# Tuning a minibinder against a thioredoxin family protein

The target is a thioredoxin family protein from Gammaproteobacteria. Its site is mostly loops, with a few helical residues, and mixes aromatic, aliphatic and polar side chains.

Target sequence: MAANNDLPLYSKIYDEQRDPFKDAAAAITLAKQTNRNVLIEIGGNWCTWCHKIDDFLAKNPDIYQQLHNNFVLLKVSVSDSNENSEFMKSLPPVLGYPHMYVATGKGKMILSKDTAEFLHSSDLSGKLAGTYSRAAWLEFIDLWAARNNAQNLAKKDQISGGSSNKHSSNQSHNQGNKQSNKQG

Starting 72-residue minibinder: MARFGDPRLAEAVDELSVVVDLSSDGRKRYVIAFRNGDDVVYAPAQFRDEDRARIYAEQFKAYVREVRARRR

Modelled complex:
Amino acid sequence: MAANNDLPLYSKIYDEQRDPFKDAAAAITLAKQTNRNVLIEIGGNWCTWCHKIDDFLAKNPDIYQQLHNNFVLLKVSVSDSNENSEFMKSLPPVLGYPHMYVATGKGKMILSKDTAEFLHSSDLSGKLAGTYSRAAWLEFIDLWAARNNAQNLAKKDQISGGSSNKHSSNQSHNQGNKQSNKQG
Amino acid sequence: MARFGDPRLAEAVDELSVVVDLSSDGRKRYVIAFRNGDDVVYAPAQFRDEDRARIYAEQFKAYVREVRARRR
């Protein structure tokens, strides 16, 4: 059973003073030694949803255990004072934070993942609004665990053949519904 | 191909907006609101600039169209 005290510091905190290249090398080595993948979480201490991931895992110890049983977690800080630009330029582009990548124990990137994929999908309001789906997290952990790397790499080779699906887009709807508003 | 999560969220969203969210040091951050009538949920992401938030919003709108085309 993985305990928080046994985790590397790079799994526990965002620290803009750390070297992400050194941490990534350590994480990849540990992932290889333990038959796990690396889950790279890009974010920062300023990032509300980055803290909400930590809170979610604290409230869901079964998922926390499954995540650390299948991934070495690597937190990489991107902040106004240190954008870690050299590390980030080697990765697919990031628009918002947090953002996740999965890499194998050989250092091969196999996934770039938008955390919106974890939102609870059936409830735009009420008690589940703005919460992560337990089912989405458990499915992600199972699908992207190292035991599936051969299958996921085969799919990547198929998809990286580069065909973006270009449908002709219709003109956008009239946007006259509501003016953009301040935070509520 | 659930790029933006469960497609039922995409089916439920009527309106999407970029909303300013201020940090404790007064710097602007941006979030995306997914709306259906009076119901609102925020994307689990923050953006450091409005242009990146707008790009994300356009990608989500394209996803909504894709999901709705597949649900026929």
């Amino acid at each position: 059973m993985a305990a928080n005290n046994d985790l590397p510091l790079y799994s526990k905190i965002y620290d803009e003073q750390r070297d992400p290249f050194k941490d990534a090398a350590a994480a990849i080595t540990l992932a290889k030694q333990t038959n796990r993948n690396v889950l790279i979480e890009i974010g920062g201490n300023w990032c509300t949803w980055c803290h909400k991931i930590d809170d979610f895992l604290a409230k869901n110890p079964d998922i926390y255990q499954q995540l650390h049983n299948n991934f070495v977690l690597l937190k990489v800080s991107v902040s106004d004072s240190n954008e870690n630009s050299e590390f980030m330029k080697s990765l697919p582009p990031v628009l918002g934070y947090p953002h996740m990548y999965v890499a194998t124990g050989k250092g091969k990137m196999i996934l770039s993942k938008d955390t919106a994929e974890f939102l609870h999908s059936s409830d735009l309001s009420g008690k589940l609004a703005g919460t992560y789906s337990r089912a989405a997290w458990l499915e992600f952990i199972d699908l992207w665990a190292a035991r599936n790397n051969a299958q996921n790499l085969a799919k990547k080779d198929q998809i990286s053949g580069g065909s973006s699906n270009k449908h002709s887009s219709n003109q956008s709807h009239n946007q006259g519904n509501k003016q953009s508003n301040k935070q509520g | 191909m659930a790029r933006f999560g469960d497609p039922r969220l995409a089916e439920a969203v009527d309106e999407l907006s970029v909303v300013v969210d201020l940090s404790s040091d007064g710097r602007k951050r941006y979030v995306i609101a997914f709306r259906n009538g009076d119901d609102v949920v925020y994307a689990p992401a923050q953006f450091r600039d409005e242009d990146r938030a707008r790009i994300y919003a356009e990608q989500f709108k394209a996803y909504v169209r894709e999901v709705r085309a597949r649900r026929r």

All structures and binding effects here are computed rather than measured. Replacements are always in the binder, and target residues are labelled as such.

## Variant 1

For p.Phe4Leu, p.Asp6Asn and p.Tyr56Glu together, the predicted call is worse than the start. Originally, Phe4 grazes the target, Asp6 hydrogen-bonds to target Ser121, and Tyr56 in helix 2 lies against target Leu95 and hydrogen-bonds to target Asp114. The variant cannot be placed reliably. Glu56 may repel that aspartate, but its effect is not isolated.

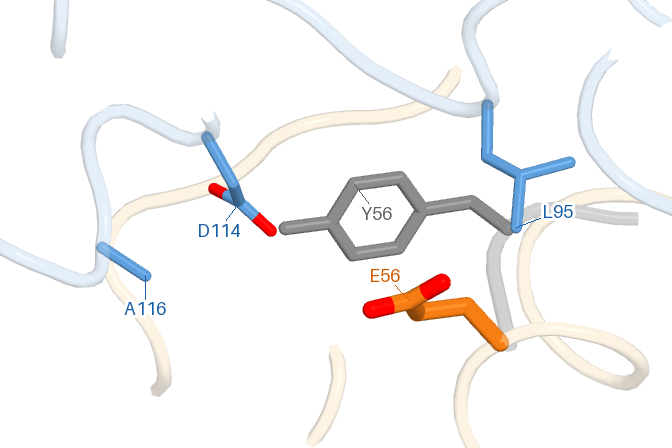
p.Tyr56Glu near target Leu95 and Asp114, with the old side chain gray, the new one orange and target residues blue. Dashes in these pictures mark polar contacts in a single prediction; the text follows the consensus of the predictions, so the two can differ.

## Variant 2

With p.Val19Ser, p.Ala45Phe and p.Lys61Asn, modelled binding shows a loss relative to the start. Val19 and Lys61 make no steady contact, while loop residue Ala45 brushes target Trp49 and Gly96 to Pro98. No dependable complex emerges. Phenylalanine might crowd that spot, or the other replacements might disturb the fold.

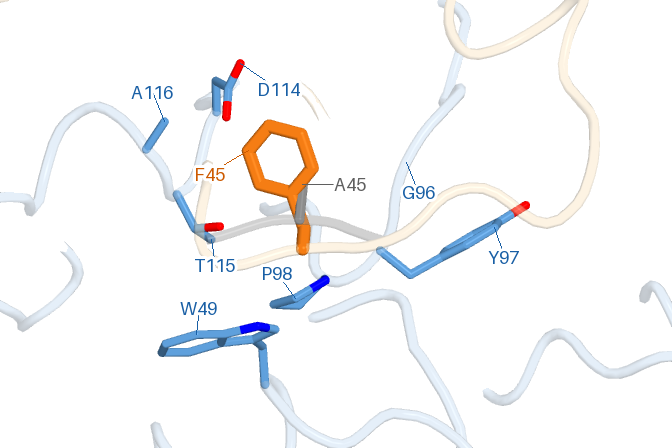
p.Ala45Phe among target Trp49, Gly96, Tyr97 and Pro98.

## Variant 3

On its own, p.Pro44Tyr is predicted to disfavor complex formation. This loop proline nestles among target Trp49, Ala116, Leu119 and Tyr132, with a backbone hydrogen bond to target Thr115. Tyrosine leaves the binder's placement uncertain, suggesting that the pocket suits proline's compact, rigid ring.

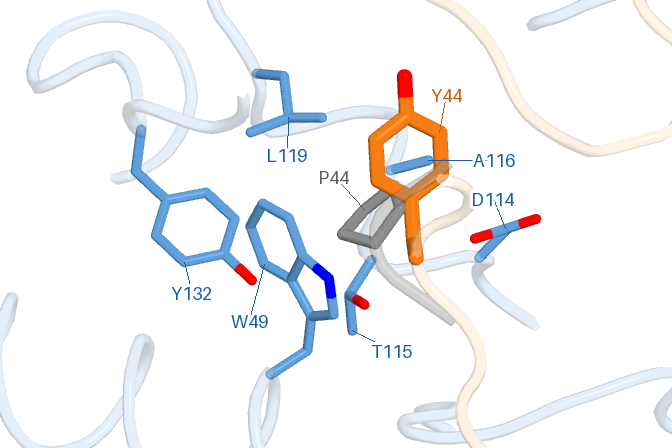
p.Pro44Tyr among target Trp49, Leu119 and Tyr132.

## Variant 4

For p.Phe34Met, p.Phe47Tyr and p.Lys61Leu, the computed call is worse than the start. Phe34 in strand 2 meets target Leu119, and loop residue Phe47 covers target Leu95 and Gly96. Both nonpolar contacts are altered at once, and without a trustworthy bound model the cause stays open.

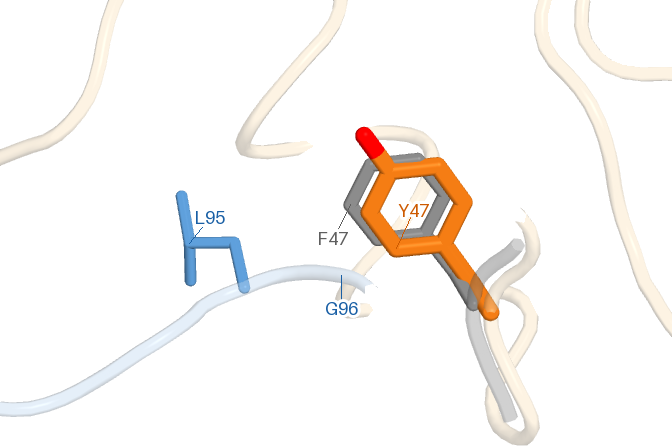
p.Phe47Tyr beside target Leu95 and Gly96.

## Variant 5

Predicted binding for p.Asp6Leu shows a large gain over the start. This loop position trades its hydrogen bond to target Ser121 for packing against target Ala116 and Leu119. Covering those nonpolar side chains probably pays better than holding a charge beside them.

Nearby, Arg3 gains a salt bridge to target Asp114, Arg8 reaches target Ser122, and Leu9 forms a backbone hydrogen bond with that serine. This becomes the best design so far.

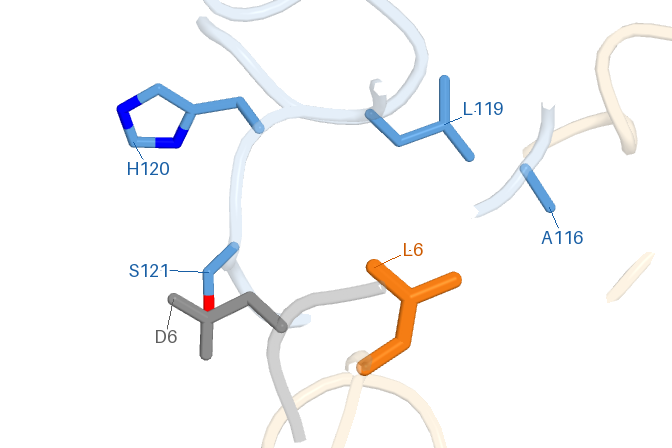
p.Asp6Leu near target Ala116, Leu119 and Ser121.

## Variant 6

Added to the Leu6 design, p.Ala43Ser, p.Phe47Tyr and p.Arg48Glu are expected to strongly disfavor complex formation. Within this loop, Ala43 only skims target Trp49, whereas Arg48 forms salt bridges with target Asp80 and Glu83. No reliable arrangement remains. Charge repulsion is a plausible cause, though Ser43 and Tyr47 could contribute.

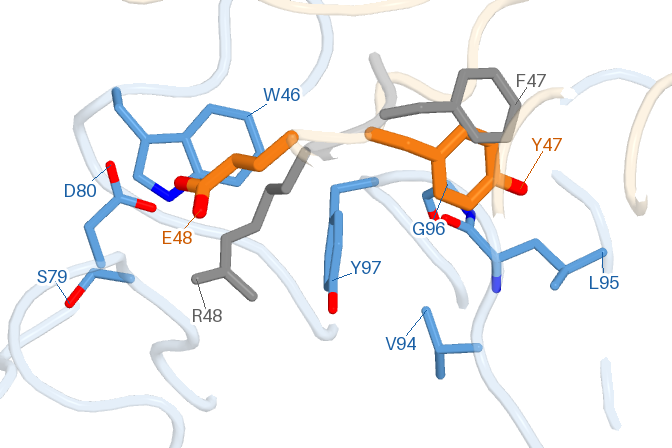
p.Arg48Glu and p.Phe47Tyr, overlaid on the earlier pose near target Trp46, Asp80 and Leu95.

## Variant 7

For p.Val13Leu, p.Arg27Leu and p.Arg52Trp, the predicted call is far worse than the best design so far. Val13 hardly reaches target Leu124, Arg27 in strand 2 pairs with target Asp80, and Arg52 in helix 2 leans on target Leu95. The new contacts cannot be resolved, but losing a salt bridge or adding a bulky indole could each hurt.

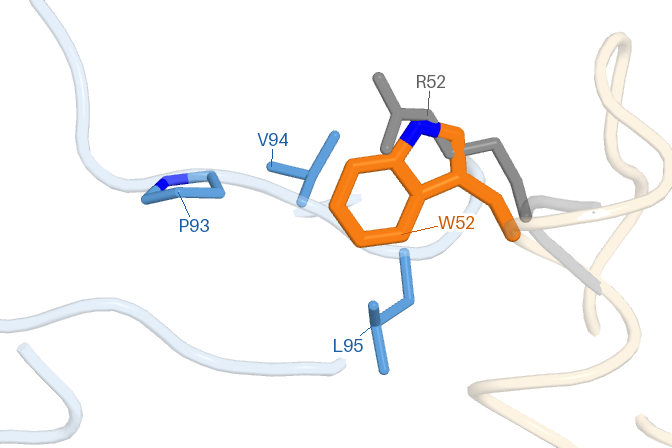
p.Arg52Trp beside target Pro93, Val94 and Leu95.

## Variant 8

Modelled binding for p.Ile55Val is about level with the best design so far. Either side chain reaches target Leu95 from helix 2, so isoleucine's extra carbon seems dispensable. Elsewhere, Val41 picks up target Gly130. Ile55 stays.

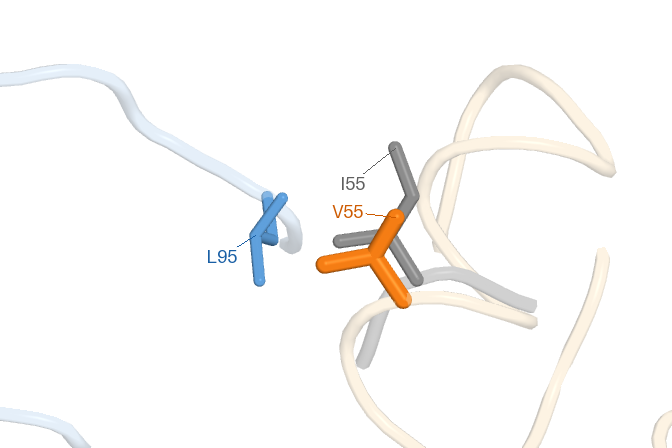
p.Ile55Val beside target Leu95.

## Variant 9

Together, p.Arg8Lys, p.Val41Ile and p.Arg52Asn are predicted to favor complex formation. In strand 3, Ile41 keeps valine's contacts with target Leu124 and Ala129 and adds target Gly130. In helix 1, Lys8 retains target Ser122 but drops target Ser121, while Asn52 still meets target Leu95.

Fuller packing by isoleucine may help, but no variant separates these replacements. All three are carried forward with Leu6.

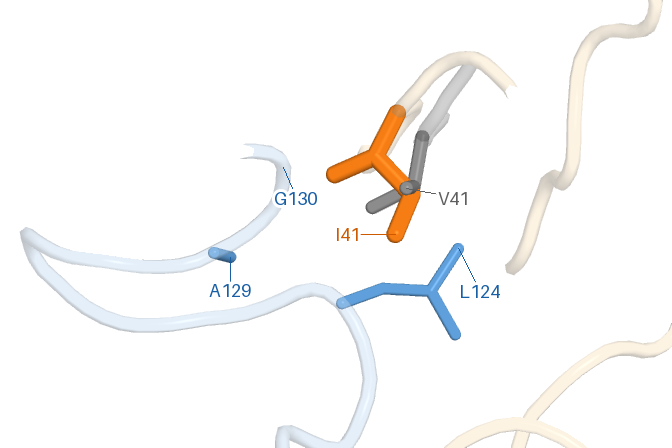
p.Val41Ile near target Leu124, Ala129 and Gly130.

## Variant 10

For p.Ala45Leu, the computed call is no real difference from the best design so far. Leucine keeps alanine's contact with target Gly96 and adds target Tyr97, but neighboring Pro44 loses its packing against target Thr115. The effects may cancel, and Ala45 stays.

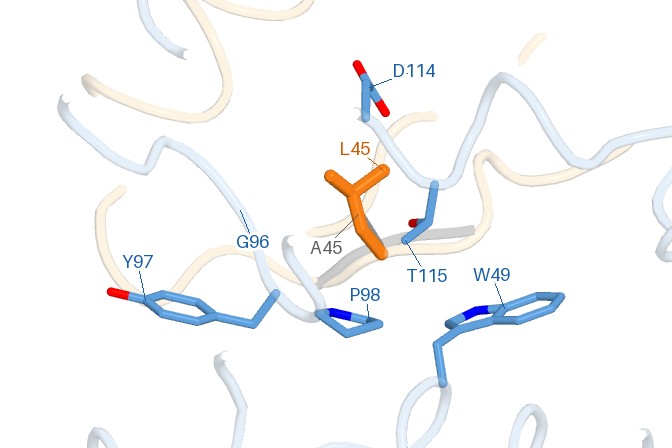
p.Ala45Leu near target Gly96, Tyr97 and Thr115.

## Variant 11

With p.Arg3Ser, predicted binding is roughly at parity with the best design so far. By now this loop arginine only brushes target Glu117, as does serine, so there is apparently little to lose. Gln46 gains a hydrogen bond to target Thr48, but the replacement is not kept.

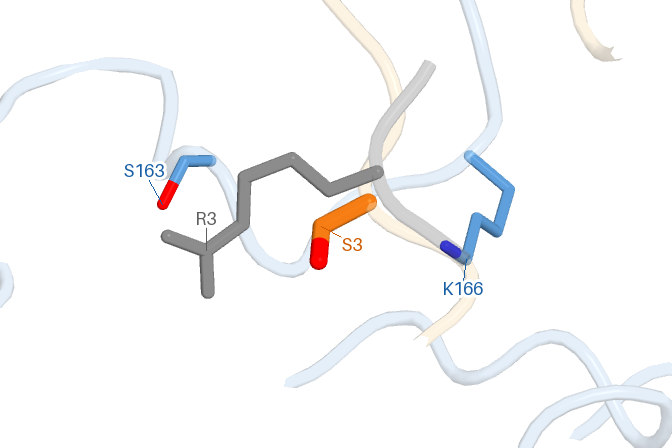
p.Arg3Ser with target Ser163 and Lys166.

## Variant 12

Combining p.Gly5Thr, p.Arg35Ser and p.Pro44Gly is expected to strongly disfavor complex formation. Gly5 has no steady partner and Arg35 scarcely meets target Leu124, whereas Pro44 fills the pocket beside target Trp49. The binder finds no convincing placement. Proline's removal is the natural suspect, though this variant alone cannot establish that.

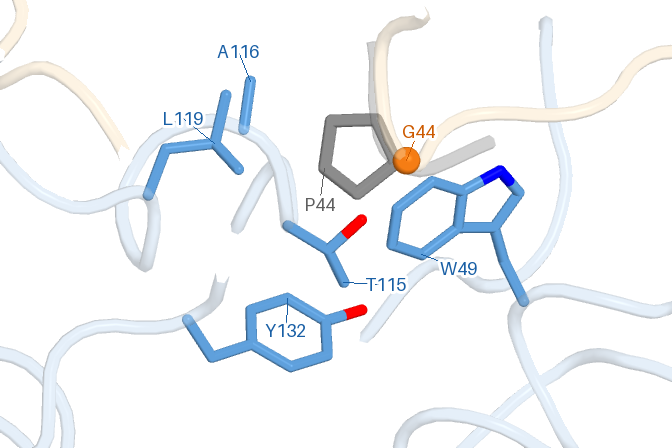
p.Pro44Gly, overlaid on the earlier pose among target Trp49, Leu119 and Tyr132.

## Variant 13

For p.Ser24Tyr, p.Pro44Ala and p.Gln46Leu, the predicted call is worse than the best design so far. Ala44 keeps the backbone hydrogen bond but loses packing against target Thr115 and Ala116. Leu46 preserves backbone pairing with target Tyr97, yet lacks the amide that hydrogen-bonds to the backbone of target Thr48. Ala12 also loses target Asp123.

Tyr24 turns a glancing loop contact into packing along target Trp46 to Thr48 and His51, and both it and Ala43 gain backbone hydrogen bonds. These additions apparently fail to offset the losses.

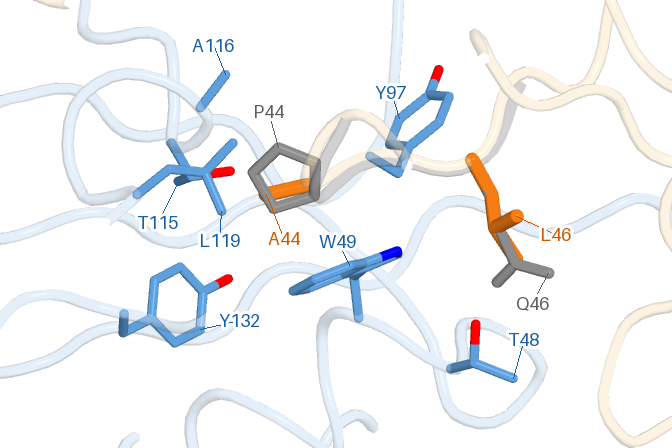
p.Pro44Ala and p.Gln46Leu near target Thr48, Trp49, Tyr97 and Thr115.

## Variant 14

Modelled binding for p.Pro44Gly alone shows a large loss relative to the best design so far. No credible complex remains, so this replacement would suffice to explain variant 12. Glycine offers the pocket no side chain and loosens the backbone. With the tyrosine and alanine results, this suggests that proline supplies both fit and rigidity.

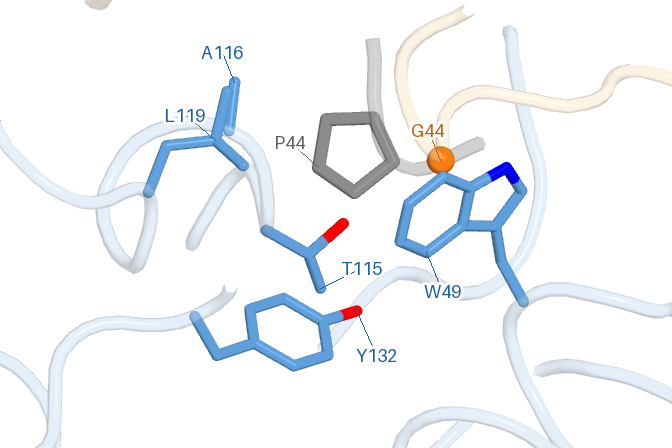
p.Pro44Gly, superimposed on the earlier pose near target Trp49, Thr115 and Tyr132.

## Variant 15

By itself, p.Arg48Thr is predicted to strongly disfavor complex formation. Arginine lies against target Trp46 and Tyr97 while pairing with target Asp80 and Glu83, and with threonine the binder cannot be positioned reliably. A need for length and positive charge would fit both this result and the glutamate in variant 6.

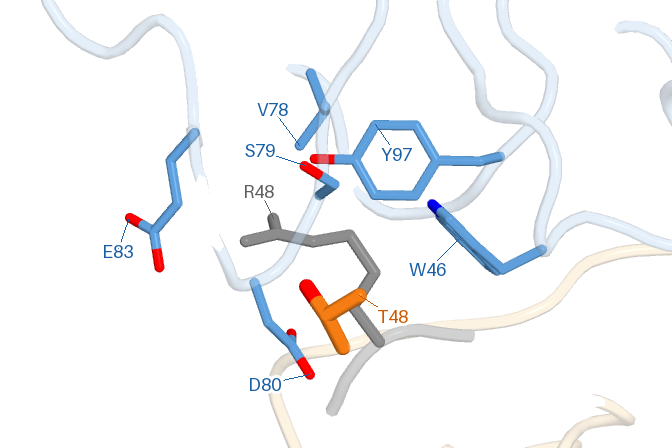
p.Arg48Thr among target Trp46, Asp80, Glu83 and Tyr97.

## What this target wants

The overall best is variant 9, carrying p.Asp6Leu, p.Arg8Lys, p.Val41Ile and p.Arg52Asn. Its predicted binding is far better than the start's, and its interface is modelled with confidence.

Final sequence: MARFGLPKLAEAVDELSVVVDLSSDGRKRYVIAFRNGDDVIYAPAQFRDEDNARIYAEQFKAYVREVRARRR

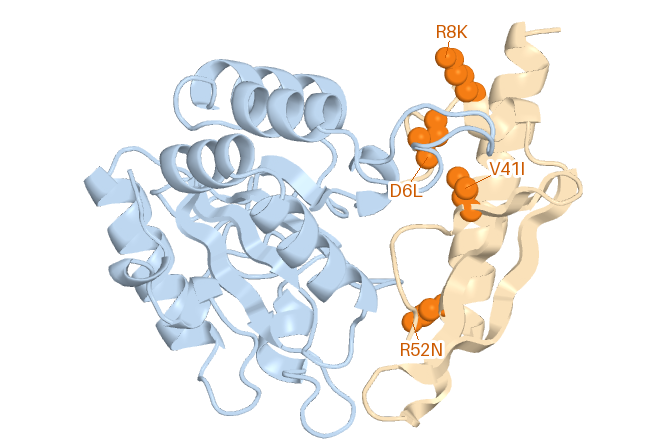
The final complex, with the target pale blue, the binder pale orange and side chains that differ from the start as orange spheres.

The predictions favor a central binder loop with compact, rigid Pro44 in the pocket beside target Trp49, and long, cationic Arg48 against target Asp80 and Glu83. They also favor nonpolar leucine at binder position 6, facing target Ala116 and Leu119. Single replacements support all three choices.

Contacts and combined replacements give weaker support to hydrogen-bonding Gln46, aromatic Phe47 and Tyr56, cationic Arg27 and aliphatic Ile41. Binder positions 3, 45 and 55 tolerate serine, leucine and valine, respectively. The predictions argue against enlarging or removing the Pro44 ring, stripping positive charge from around target Asp80, and trading the central loop's fit for extra contacts elsewhere.